# Shaping a minibinder against ribosomal protein uL29

Our target is large ribosomal subunit protein uL29 from Candidatus Roizmanbacteria.

Target sequence: MRKIINEIKKKSITELENETVNLRNELAKLKLESAVNQVKDTNIIMKKRKELAVVLTILGQKKEIEKINNLNETS

Starting minibinder: SIIEEFVERFRWAAEQVEEYIEETDDPEEAEDLRDIMSLVSSAFKSIISSGGRSEESLELLLEAIDVLQEFIQ

Predicted complex (target, then binder):
């Protein structure tokens, strides 16, 4: 999973925010399909949860750095 | 405080993740989940060491923990 993490770290805040929206929508859809059709591939749901957790974590790091940089630019 | 809340929720989440790993007996998933928990811990340390202690940033990390815990339950 470390290679995927390193790839996600290269994305911008905007790209990561879009990814959270996409992953949340995909998970909501998969959860609904699971409730109706007894989805056979629970691995895809866990894969998407792992991806979302990584994206959210990196987004949190990048937003903190952005906030600190904005404070420093007021010089 | 949100920092104390994070420490307690991370500690609890780590326990649930380790229980899940032990029950599922899947070495590949175990490595993935431990990598993610390590990333969350590293991100937390980075945020506090920056001195910002942004609630927005810490709330994103808490959401990451929540996302993982939803599947394990």

Every structure and binding outcome here is a computed prediction, with no experiment behind it.

## The helical face and the neighboring loop

We begin with A43->T + A64->I + V67->Q in the binder, and predicted affinity falls sharply. T43 and I64 both add contact with target T57, while Q67 keeps target L52 but loses R49. Binder L68 also leaves target A53. Extra bulk may be pushing the helices apart, though we cannot single out one replacement. The starting design remains the template, the best design so far, on which each round builds.

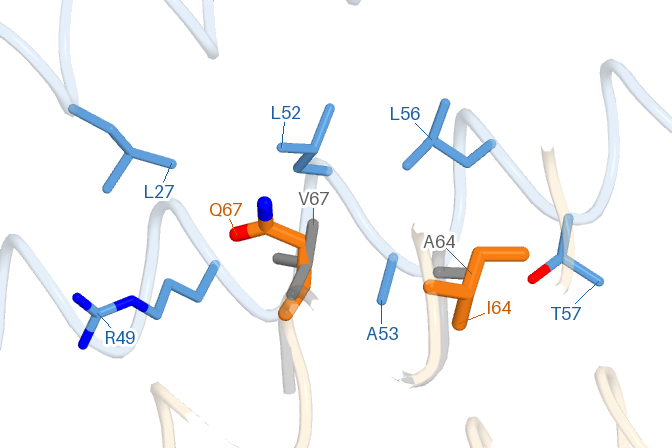
V67->Q and A64->I near target R49, L52, A53 and T57, with old side chains gray, new ones orange and target residues blue. Dashes in these pictures mark polar contacts in a single prediction; the text counts only contacts that most of the models share.

Round two tries L39->K + A64->L, for a large predicted loss. In the template, binder L39 nestles among target I5, V54, T57 and I58, and binder A64 faces target A53 and L56. The variant cannot be placed reliably, so its contacts are unknown. Burying a charge and crowding a tight spot are both plausible causes.

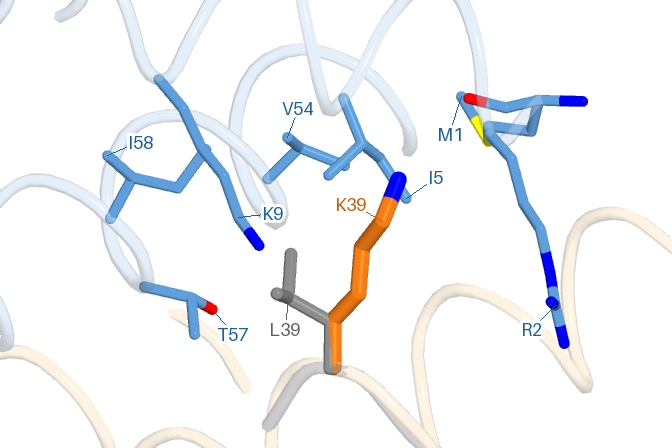
L39->K, with the variant overlaid on the earlier design's pose, among target I5, V54, T57 and I58.

With D35->E + E63->Y, predicted affinity is essentially unchanged. E35 preserves the salt bridge to target R2. Y63 trades a salt bridge with target R24 for a hydrogen bond and close contact, and still touches target L56. The trade seems about even, and we keep the template.

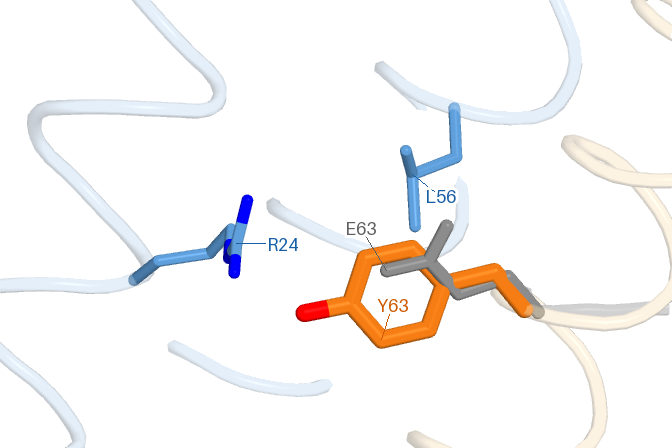
E63->Y beside target R24 and L56.

Next comes G52->S + E56->L, and predicted affinity holds level. In the binder's loop, serine hydrogen-bonds to target E64, as the glycine backbone did, and also touches target K67. The leucine gives up a salt bridge to target K63. These effects may cancel or may each be small; neither replacement is kept.

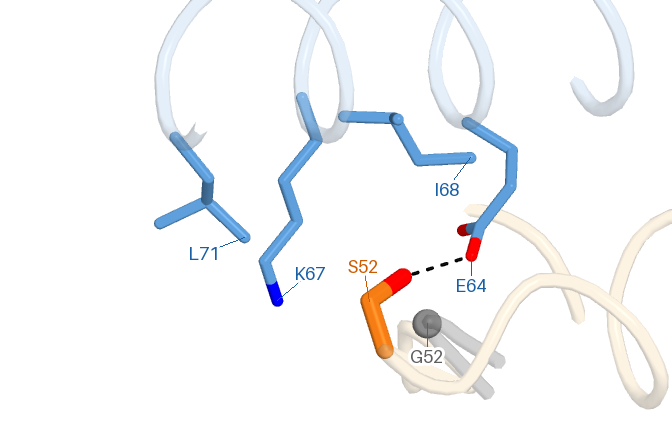
G52->S near target E64, K67 and I68.

Round five, E29->N + E70->R, brings no clear predicted change. Binder position 29 exchanges contact with target M46 for a hydrogen bond to K50. Position 70 loses its salt bridges to target K31 and R49 and puts a positive charge near K31. That looks costly, so the contacts do not readily explain the result.

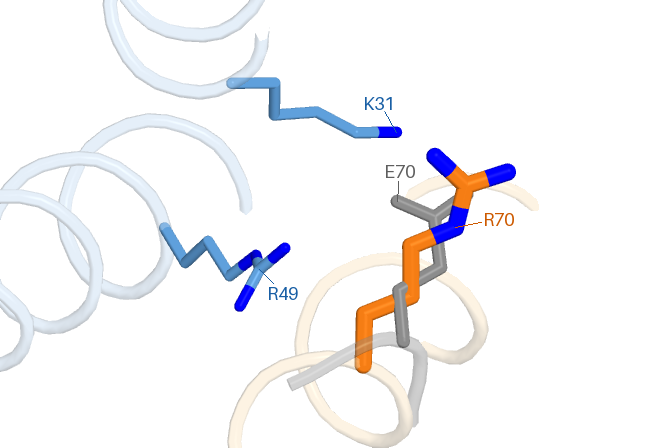
E70->R beside target K31 and R49.

## The hydrophobic center and its edges

For L33->I + A64->M, predicted affinity is lower. Binder L33 rests against target M46 and K50, whereas I33 finds no lasting partner. M64 still meets target A53 and L56, but binder S57 loses a hydrogen bond to target E64. Either the lost packing or the added bulk could be responsible.

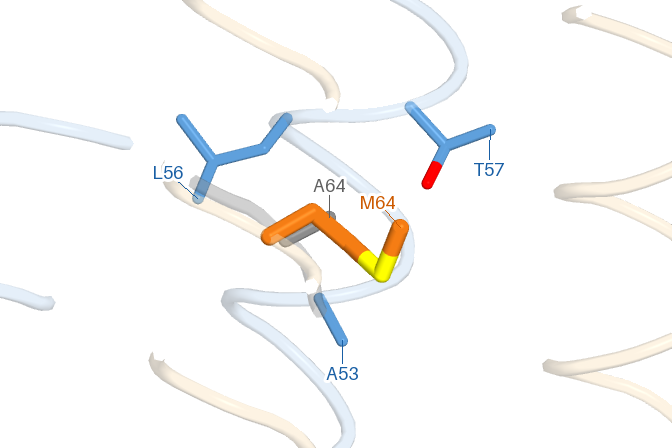
A64->M facing target A53, L56 and T57.

Round seven pairs D35->N + L68->Y, and predicted affinity falls. Neutral N35 cannot form the salt bridge to target R2 and only grazes that end of the target. Y68 loses the leucine's contact with target A53, perhaps because the ring fits poorly. Each replacement removes an interaction, so the cost may be shared.

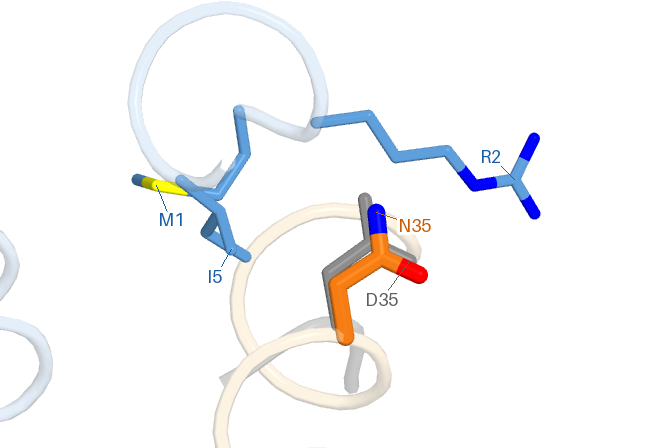
D35->N near target M1, R2 and I5.

Now take D35->I + I36->D + A43->S, which gives a predicted loss. Binder I36 lies against target M1, K50 and V54; aspartate abandons these for a salt bridge with R2, which binder I35 now simply touches. S43 only brushes target T57 and Q61, and binder L39 loses target V54. The relocated salt bridge apparently cannot make up for the lost hydrophobic contact.

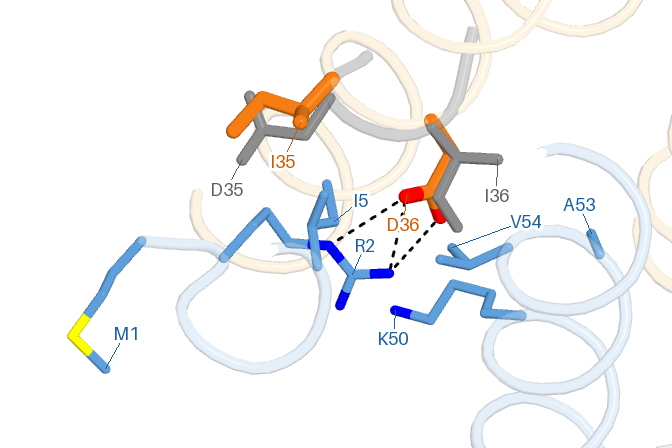
I36->D and D35->I among target M1, R2, K50 and V54.

In round nine, I36->D + F71->Y leaves predicted affinity lower. Y71 retains the contacts with target M46 and R49, but D36 holds only target K50. Nearby, binder D35 loses its salt bridge and L39 loses target I58. Both aspartate variants suggest that position 36 needs a nonpolar side chain, although neither tests it alone.

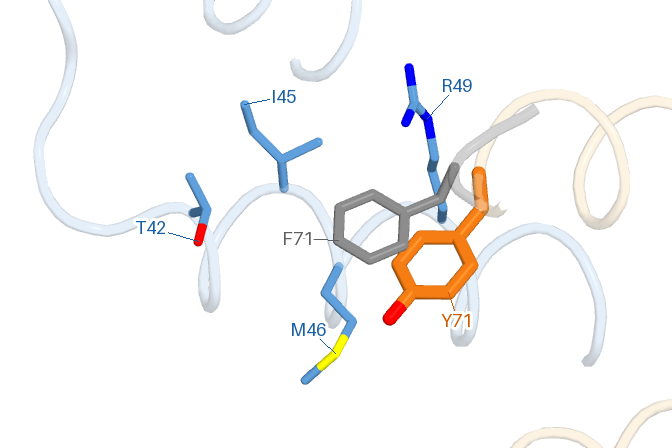
F71->Y beside target M46 and R49.

Still working from the starting design, we try G52->V + F71->A, and predicted affinity rises. V52 exchanges a backbone hydrogen bond to target E64 for nonpolar contact with I68, while binder S50 and S57 settle against target E64. The small A71 still reaches target M46 and R49, so the ring seems dispensable. Better loop packing is a plausible reason, but the two effects are not separated. Both replacements enter the template.

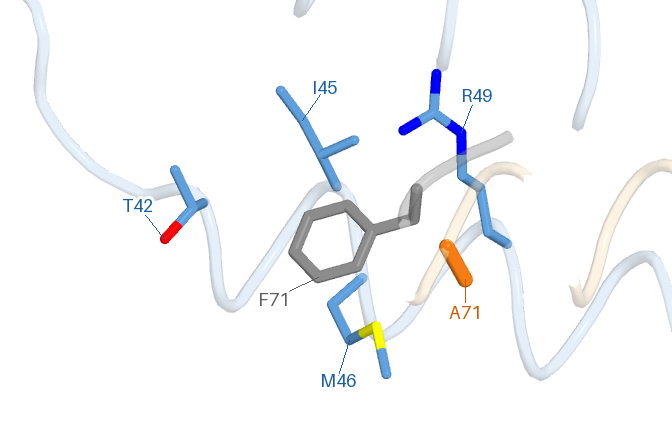
F71->A near target T42, I45, M46 and R49.

## The second helix, the loop and the charged rim

On this template, I48->V + E70->A leaves predicted affinity about where it was. Neither side chain at binder position 48 consistently meets the target. A70 loses the salt bridge to target R49 but still touches that residue and hydrogen-bonds to it through the backbone. As in round five, this acid appears optional. The template stays.

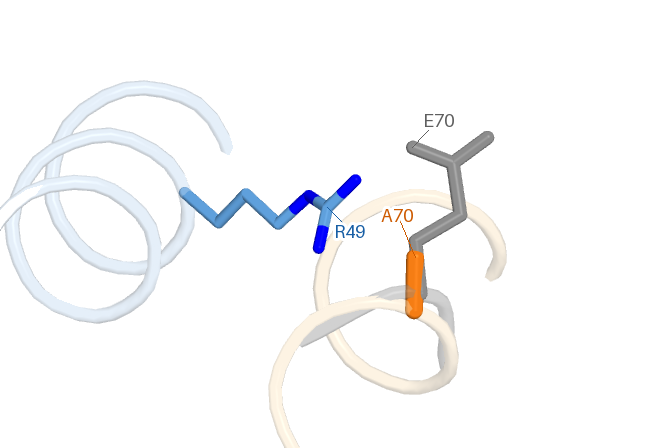
E70->A beside target R49.

Round twelve combines V40->L + A43->K + G51->P for a predicted gain. L40 keeps the contact with target T57 using a larger side chain. K43 adds contact with T57 and a hydrogen bond to target Q61, though it approaches the positive target K9. P51 reaches target I68, where glycine had no stable partner, and may stiffen the loop; binder V52 also gains target K67. All three replacements are carried forward.

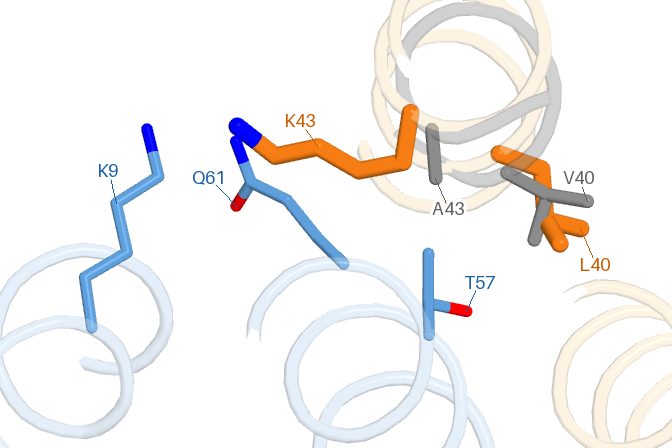
A43->K and V40->L near target K9, T57 and Q61.

With A13->L + E29->N + I47->V, predicted affinity is much lower. N29 replaces a salt bridge to target K50 with a hydrogen bond, and V47 hardly reaches target E64, against which isoleucine rests. In the loop, binder S50 loses its packing against E64 and P51 leaves target I68. Position 13 stays off the interface, so any effect of that leucine is presumably through the binder's fold.

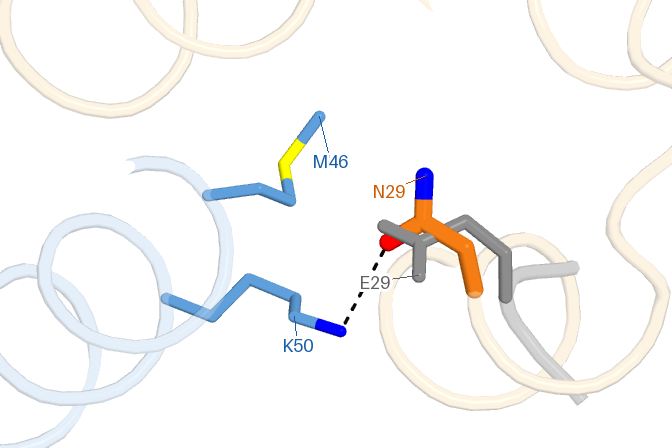
E29->N beside target M46 and K50.

Round fourteen tests I47->V + E70->A, and predicted affinity falls. V47 still touches target E64, and A70 again swaps its salt bridge for a backbone hydrogen bond to target R49. Farther away, binder Y20, E29 and D32 lose contacts with target M46, K50 and M1, respectively. Because E70->A was tolerated earlier, suspicion rests on the valine.

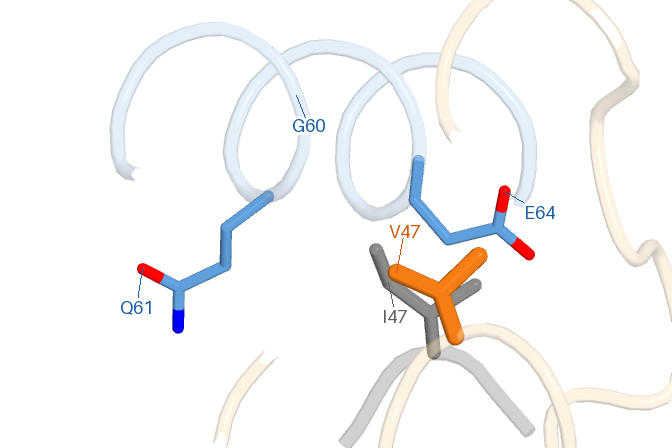
I47->V near target G60, Q61 and E64.

For K43->A + E70->A, predicted affinity holds steady. A43 still touches target Q61, giving up the hydrogen bond and the T57 contact while removing the charge near target K9. A70 behaves as before. This suggests that the predicted gain in round twelve owes more to L40, P51 or both than to the lysine. We keep the template.

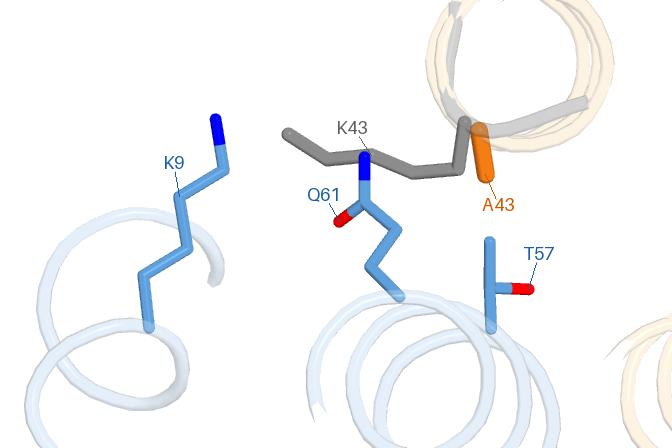
K43->A among target K9, T57 and Q61.

Round sixteen, K43->A + I47->V + E70->A, produces a predicted loss. Only the valine distinguishes it from the previous variant, which isolates the cost of shortening I47. V47 still meets target E64, so the local contact does not explain much. However, binder E29 loses its salt bridge to target K50 and D32 its hydrogen bond to target M1, hinting that the helix sits differently.

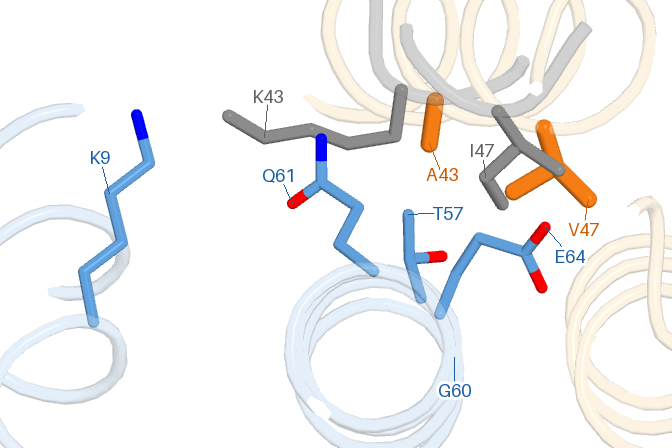
K43->A and I47->V near target K9, T57, Q61 and E64.

## The interface as a whole

The best design comes from round twelve and carries V40->L + A43->K + G51->P + G52->V + F71->A. Its predicted affinity is much higher than that of the starting design, and its interface is modelled with confidence.

Final sequence: SIIEEFVERFRWAAEQVEEYIEETDDPEEAEDLRDIMSLLSSKFKSIISSPVRSEESLELLLEAIDVLQEAIQ

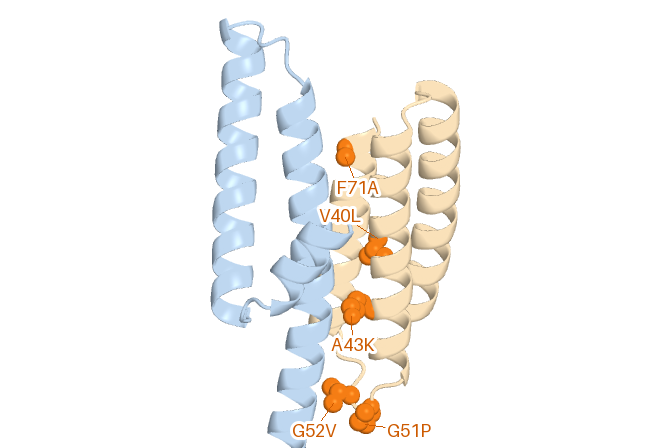
The final complex, with the target pale blue, the binder pale orange and side chains that differ from the start as orange spheres.

So what does this target want? The predictions favor a nonpolar center, with binder I36, L39, L40 and L61 covering the surface around target V54 and T57, and V67 lying against target L52 and A53. They favor isoleucine over valine at binder position 47. They also favor designs whose loop brings nonpolar residues, P51 and V52, to target I68, although each arrived with other replacements. Beside these, binder S50, S54 and S57 supply hydrogen bonds to target E64.

Around the rim, binder acids E29, D32, E56 and E63 pair with target lysines and an arginine, yet the predictions tolerate losing several rim salt bridges, and alanine serves at binder positions 43, 70 and 71. They argue against shortening I47 and, more tentatively because the replacements came in combination, against a charge at 36 or 39 or a side chain bulkier than alanine at 64.